Designing a minibinder against bacterial ribosomal protein uL18

A leucine in a surface loop, flanked by a serine and an arginine, is the landmark of this site on bacterial large ribosomal subunit protein uL18. Around it lie a sheet bearing aromatic side chains, further loops and a basic N-terminal helix.

Target sequence: MDKAKQKLLARNRRHQRVRARVSGTATCPRVAVFRSLRYIYAQAIDDNAGKTLLAASDHKTKAKSRVASAQVVGVKLGELIKAKGIEKIVFDRGGFRYHGRVKALADGLRSAGVQF

Starting binder, a helical design of 87 residues: MISEEKREKLLESVKAFLEENRKIEEVIEKRASPEETEKEFKELYEKMKKYNPELFEYYMDLLDEYDDLSEEELEEKLLEFLEELAQ

Predicted complex (target, then binder):
Amino acid sequence: MDKAKQKLLARNRRHQRVRARVSGTATCPRVAVFRSLRYIYAQAIDDNAGKTLLAASDHKTKAKSRVASAQVVGVKLGELIKAKGIEKIVFDRGGFRYHGRVKALADGLRSAGVQF
Amino acid sequence: MISEEKREKLLESVKAFLEENRKIEEVIEKRASPEETEKEFKELYEKMKKYNPELFEYYMDLLDEYDDLSEEELEEKLLEFLEELAQ
């Protein structure tokens, strides 16, 4: 068995833990994140109303790195959240590891004053 | 140690797999309705996972490991992974 297959099989055998679904409200929205090769996208969601309150991405951002641009998205979204008078959110990393760009986005949210 | 013909078919499989990544980026670039965007992303990721679960997990690991990976480099790494599995 080659190295790539051994690594993948070992990871799969440990089973990813299924996380409980987090939920957001108008006053404490859920910030969900999504990532592609080049971009990261986040939206603040009111699950009770089925509405996205705010969204931000890095597709037009010029930054030194993708991690740096993810932090910019976090700051931008955090500022929009605070402008709506919202202090707290629930951070929903979904199936992404809390690492790299996802972590940088969360750090950006916190630096803008958003609590979670 | 695989034939050129087989390698070419593996590359086609990698390109088909990565089509969903490109669709995710198109959704982000075009700013479709925000209310439907989460559903679209989840559907596109599920398509990638169902297409090839092992390749999907490696793709996710690569995006965590590399901050500066180009599309061509991602394609090459995924192809290399499939070539090793085929041996």

All structures and effects here come from comparing computer predictions of the interface, not from measurement. Each variant is built on, and judged against, the best design so far, called the current lead.

1. E38R with L63M is predicted to bind more weakly than the starting design. In binder helix 2, E38 forms a salt bridge with target R30. Arginine gives that up, although it reaches target I45 and hydrogen bonds to Q43 and T52. In helix 3, the methionine keeps the leucine's contact with target L37 and adds R35. Binder E71 also loses its salt bridge to target R38. Either mutation could be responsible, and neither is kept.

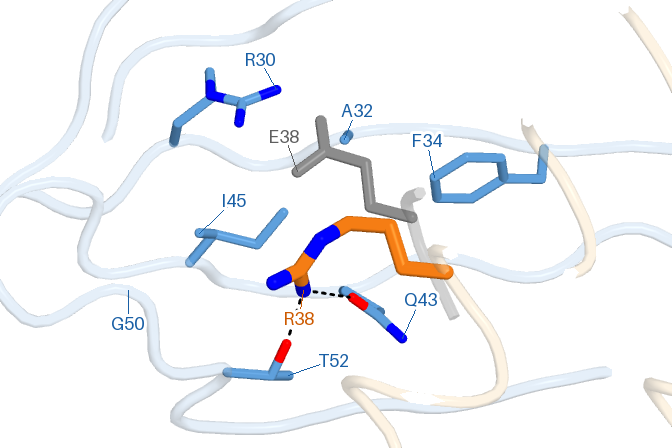
E38R near target R30, F34, Q43, I45 and T52, with the old side chain gray, the new one orange and target residues blue. In every panel, a dashed line is a polar contact in that particular model; the text follows the consensus of the predictions, so the two can differ.

2. D61E is predicted to bind more tightly and becomes the current lead. Both acids pair with target R11 and R97 from binder helix 3, but glutamate also lies against A4 and L8 on the target's N-terminal helix. Binder Y58 settles onto target A4, K5 and L8, while binder L85 leaves K5. The extra methylene probably lets the helices pack better without sacrificing the charge pairing.

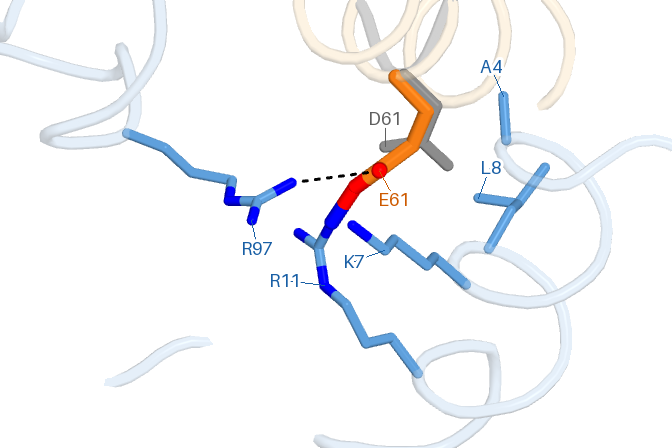
D61E beside target A4, L8, R11 and R97.

3. Y58H with L63F is strongly disfavored by the calculation. In the current lead, these helix 3 residues cover separate patches: Y58 rests on target A4, K5 and L8, and L63 on target S36 and L37. The variant cannot be placed reliably on the target, so there are no new contacts to interpret. A smaller, more polar ring at 58 or extra bulk at 63 might be the cause.

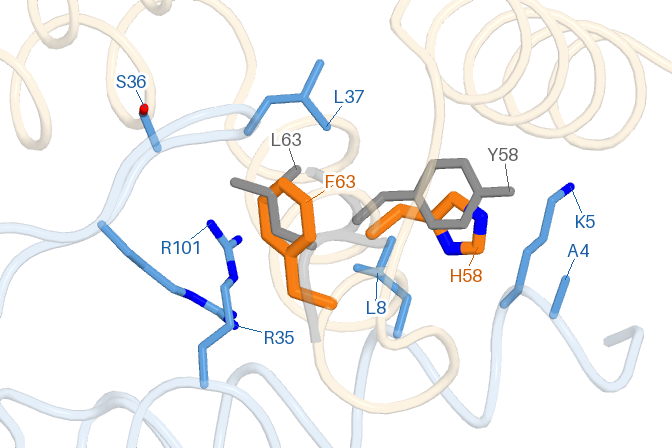
Y58H and L63F with target A4, K5, L8, S36 and L37.

4. E29H gives a large predicted loss. In the current lead, this helix 1 glutamate forms a salt bridge with target R38 and a hydrogen bond with Y39. Histidine makes neither and leans on target H59, while binder E25 loses its hydrogen bond to the target L37 backbone. A mostly neutral ring seems a poor substitute for a carboxylate beside this loop.

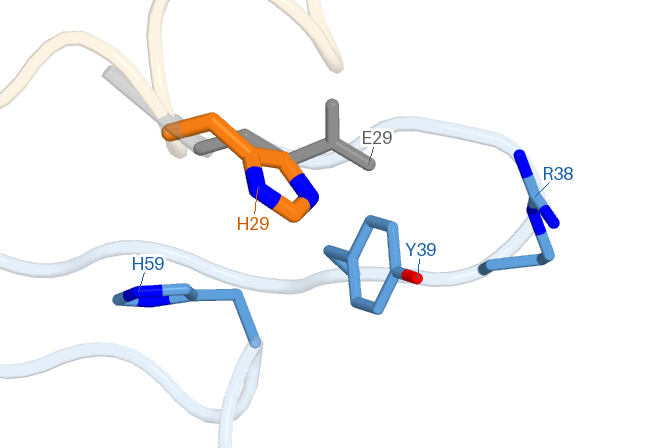
E29H among target R38, Y39 and H59.

5. F41I with D67P is favored by the calculation, and both mutations join D61E in the current lead. In helix 2, isoleucine keeps the contact with target F34 but loses the one with target Y41. In the loop after helix 3, the aspartate hydrogen bonded to target S65 and the backbone of R66 and V67. Proline sits against target V67 and R101 and bonds to R66 through its own backbone, while binder D68 takes over contacts with S65 and the R66 backbone. Proline may hold the loop in a useful shape, but the gain belongs to the pair.

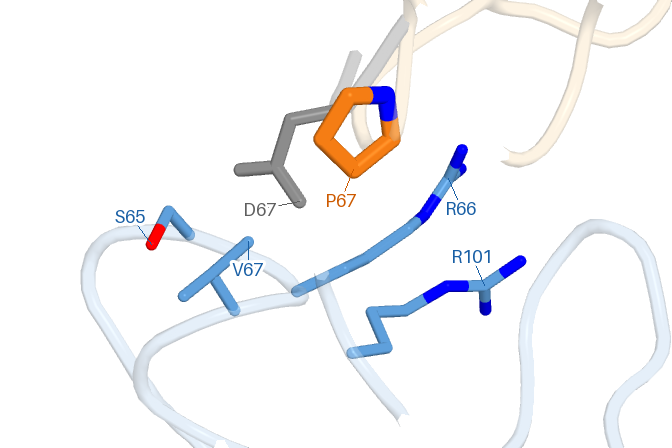
D67P next to target S65, R66, V67 and R101.

6. With E35R and D64Y, predicted binding is much weaker. Binder E35, in helix 2, only grazes target G50 to T52, and arginine there adds a hydrogen bond to the G50 backbone. In helix 3, tyrosine spreads over target R35, F96, R97 and H99 and bonds to the R97 backbone, but the salt bridge from D64 to target R35 is gone. The added surface may not repay that lost charge pair, though neither mutation is tested alone.

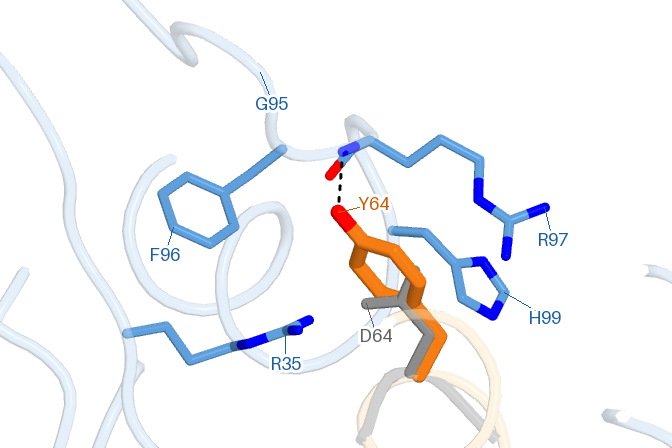
D64Y with target R35, F96, R97 and H99.

7. E25I with E35Y brings a large predicted loss. From helix 1, E25 hydrogen bonds to target S36 and the backbone of L37 and R38, and also pairs with the charge of R38. An isoleucine side chain can do none of this, which makes it a likelier culprit than tyrosine at the peripheral binder position 35. That remains an inference, since the prediction finds no dependable arrangement for this complex.

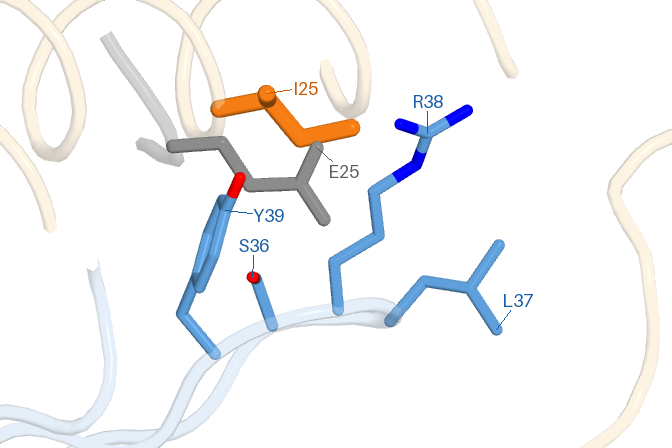
E25I at the target loop of S36, L37, R38 and Y39.

8. Y45T with Y58F is predicted to bind far more weakly. Binder Y45 reaches from helix 2 to touch target F96 and hydrogen bond to the R35 backbone, whereas the short threonine makes no lasting contact. Phenylalanine at 58 preserves the packing on target A4, K5 and L8, but lacks the hydroxyl that bonds to target D2 in the current lead. Both mutations remove a tyrosine hydrogen bond, and their costs cannot be separated.

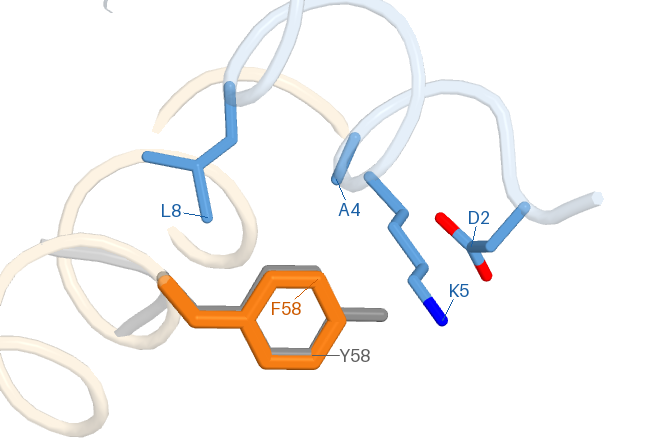
Y58F against target D2, A4, K5 and L8.

9. E25S is heavily disfavored by the calculation. Serine still hydrogen bonds to target S36 and touches Y39, but it loses the salt bridge to R38 and the bonds to the L37 and R38 backbone. As a single mutation, this shows that binder position 25 matters in its own right. A small neutral hydroxyl apparently cannot replace an acid at this loop.

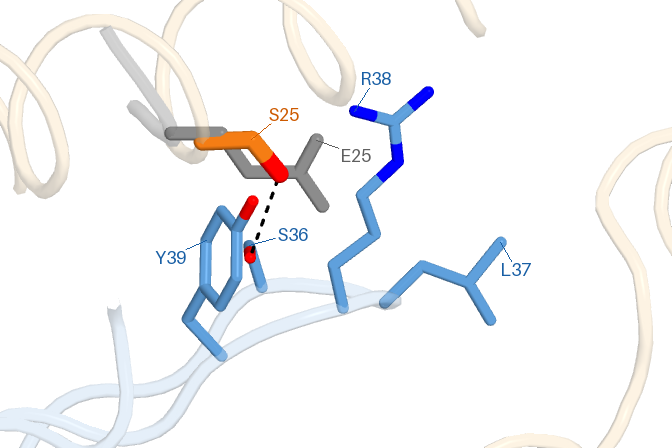
E25S facing target S36, L37, R38 and Y39.

10. N21D with R31E leaves predicted binding about the same. In helix 1, aspartate keeps the asparagine's hydrogen bond to the target L37 backbone and adds packing on S36 and L37. In the following binder loop, residue 31 trades contact with target Y41 for a hydrogen bond to H59 and a salt bridge to K60. Meanwhile, binder E25 loses its bond to the L37 backbone, and binder E38 its pairing with target R30. These shifts may cancel, and the current lead stands.

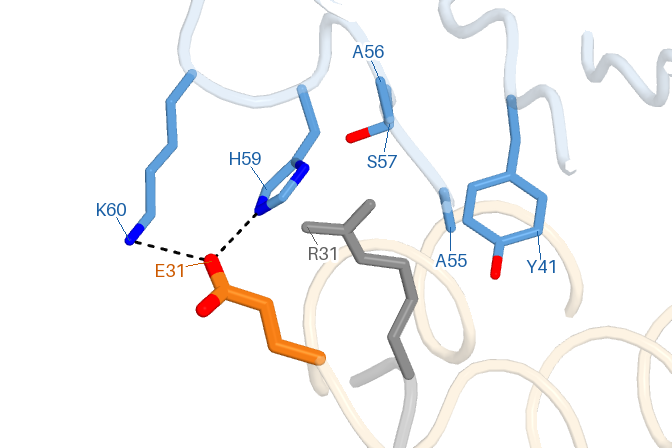
R31E near target Y41, H59 and K60.

11. E25D with P67D makes predicted binding much weaker. The shorter acid at 25 still bonds to target S36, but misses the loop backbone and the R38 salt bridge. Restoring aspartate at 67 recovers its hydrogen bonds around target S65 to V67, at the expense of the proline's contact with target R101 and the contacts of binder D68. Two parts of the interface change together, so the loss cannot be assigned to either.

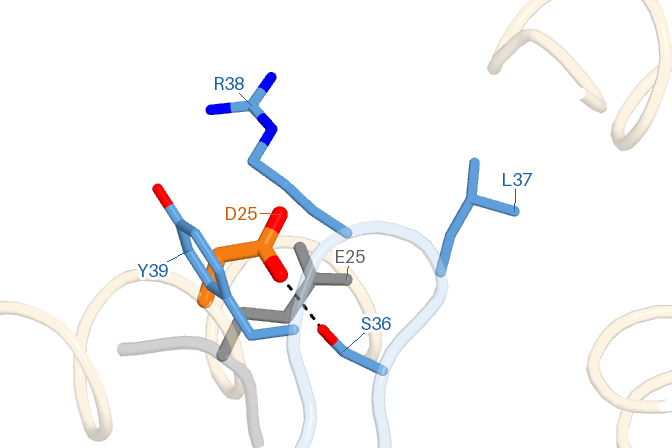
E25D alongside target S36, L37, R38 and Y39.

12. I28T produces a large predicted loss. This helix 1 isoleucine lies across target Y39 and Y41, while threonine touches only Y39. Binder R31 also comes away from Y41. The tyrosine rings probably need a nonpolar partner large enough to span them, and threonine, though similarly branched, is smaller and more polar.

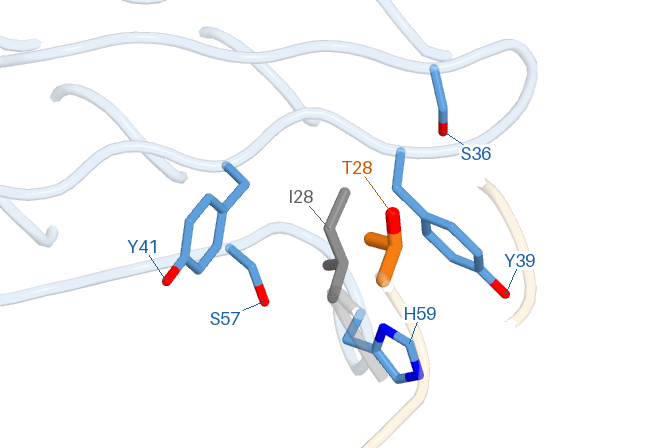
I28T with target Y39, Y41 and H59.

13. N21D with E25D is roughly neutral in the calculation and is not kept. As in variant 11, D25 holds target S36 but loses the backbone bonds and the R38 salt bridge. D21 retains the bond to the target L37 backbone and adds contact with S36 and L37. Glutamate at 25 is therefore not indispensable. Perhaps a second acid near the loop compensates, or perhaps P67D caused much of the loss in variant 11.

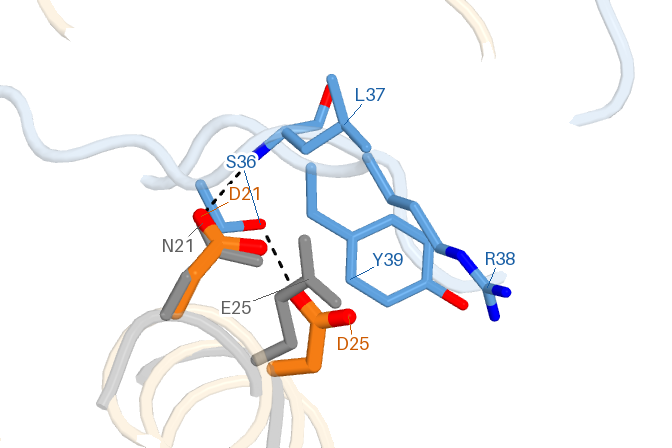
N21D and E25D around target S36, L37, R38 and Y39.

14. D64K is predicted to bind much more weakly. Lysine keeps the contact with target H99, but forfeits the salt bridge to target R35 and places a positive charge near R11 and R97. Lost attraction and added repulsion are the likely explanation. Together with variant 6, this suggests that the target's arginine cluster prefers an acid here.

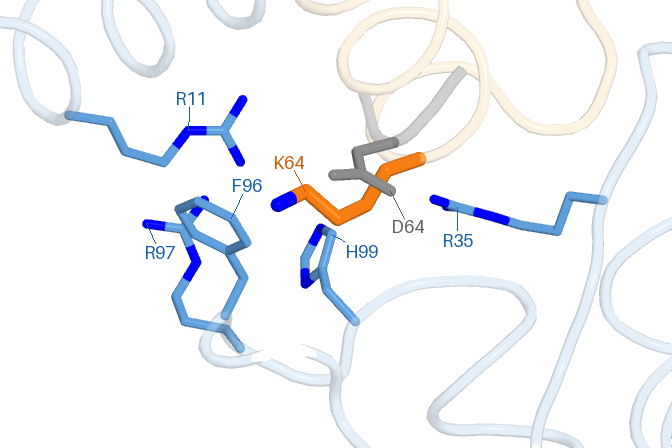
D64K amid target R11, R35, R97 and H99.

15. L62F is disfavored by the calculation. The leucine, in helix 3, touches target A4, whereas phenylalanine finds no stable contact. Binder Y58 also loses target L8, and binder M60 loses its backbone hydrogen bond to target R35. The larger ring may disturb how this helix sits on the target.

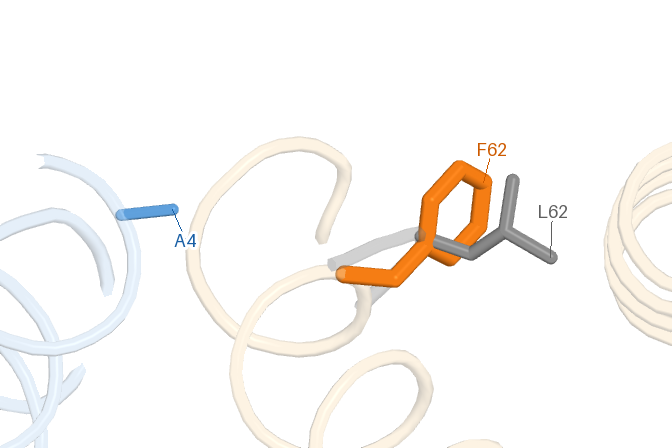
L62F beside target A4.

16. K30A causes no appreciable change in predicted binding. Neither lysine nor alanine at this helix 1 position makes a persistent contact with the target, which plausibly explains why removing the charge matters so little. The current lead keeps its lysine.

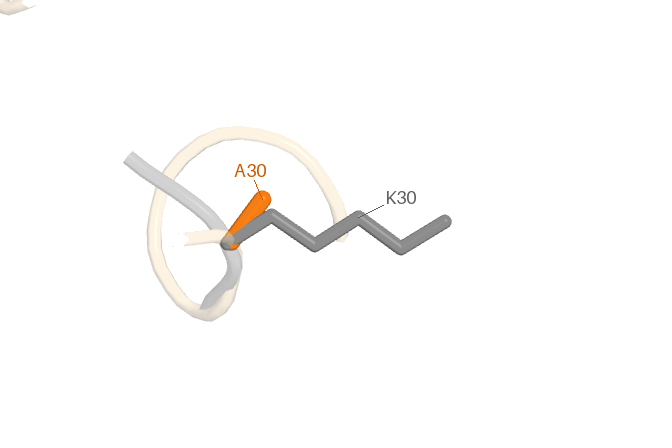
K30A, with no target residue close enough to be drawn.

17. E38Q is predicted to bind about as tightly as the current lead and is not adopted. Binder E38 pairs with target R30 but also sits near the acidic target D92. Glutamine removes both the attraction and the repulsion, stays on target F34 and adds a hydrogen bond to Q43. In such mixed surroundings, the negative charge may be worth little overall.

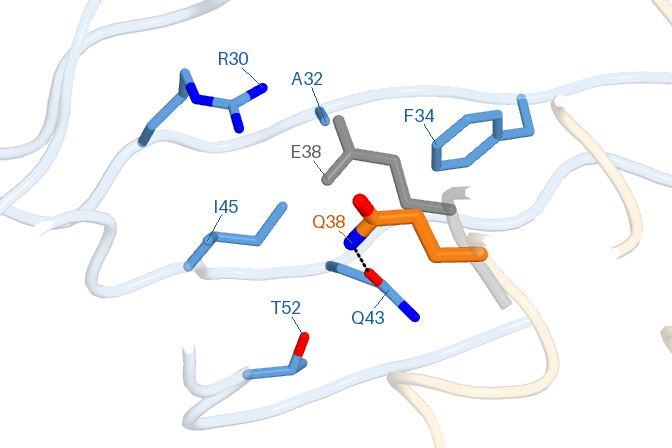
E38Q near target R30, F34 and Q43.

18. E38A leaves predicted binding essentially unchanged and is not carried forward. Alanine still touches target F34, with neither the salt bridge to target R30 nor the like charge beside D92. This supports the reading that the charge is dispensable, and suggests that the loss in variant 1 involves more than that missing salt bridge.

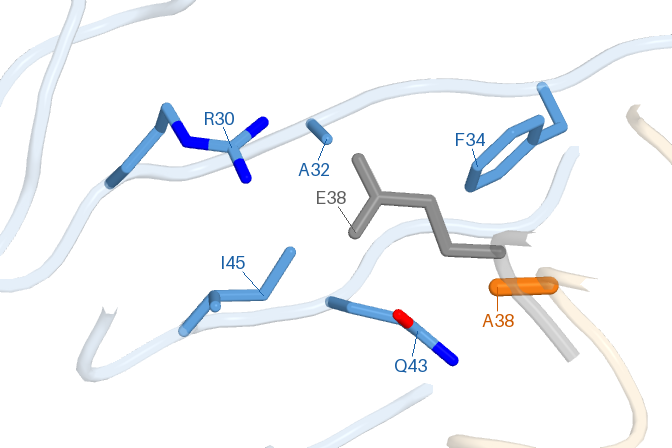
E38A with target R30, A32, F34 and Q43.

The best design overall is variant 5, which carries D61E, F41I and D67P and is predicted, with a confidently modelled interface, to bind far more tightly than the start.

Its sequence: MISEEKREKLLESVKAFLEENRKIEEVIEKRASPEETEKEIKELYEKMKKYNPELFEYYMELLDEYPDLSEEELEEKLLEFLEELAQ

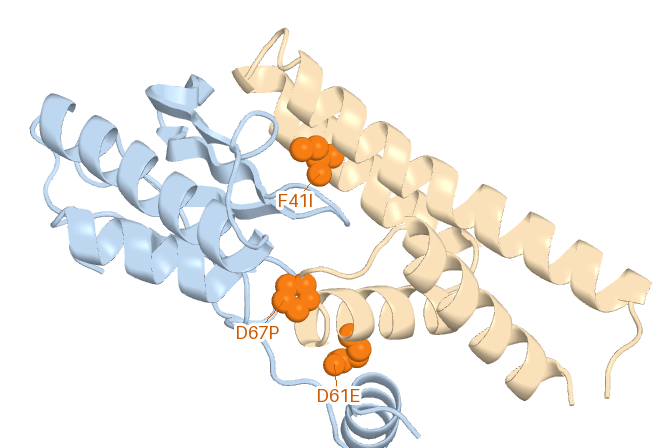
The whole final complex, with the target pale blue, the binder pale orange and the side chains that differ from the start as orange spheres.

The predictions favor a binder that meets this target's arginines with well-placed acids. On binder helix 1, E25 and E29 engage the target loop from S36 to Y39, and aspartate at 25 is tolerated when paired with N21D. On helix 3, glutamate is preferred to aspartate at 61, facing target R11 and R97, and D64 pairs with target R35.

Around these charges, the calculation favors closely fitted packing: binder I28 across target Y39 and Y41, and binder L62 on target A4. Evidence from paired mutations also supports keeping binder Y45 on target F96, Y58 on the target's N-terminal helix and L63 on target L37, along with isoleucine at 41 and proline at 67. Binder position 30 accepts alanine, and 38 accepts alanine or glutamine. The changes to avoid are removing the acid at binder 25, 29 or 64, putting a positive charge into the target's arginine cluster, making 28 smaller and polar, and placing a bulky ring at 62.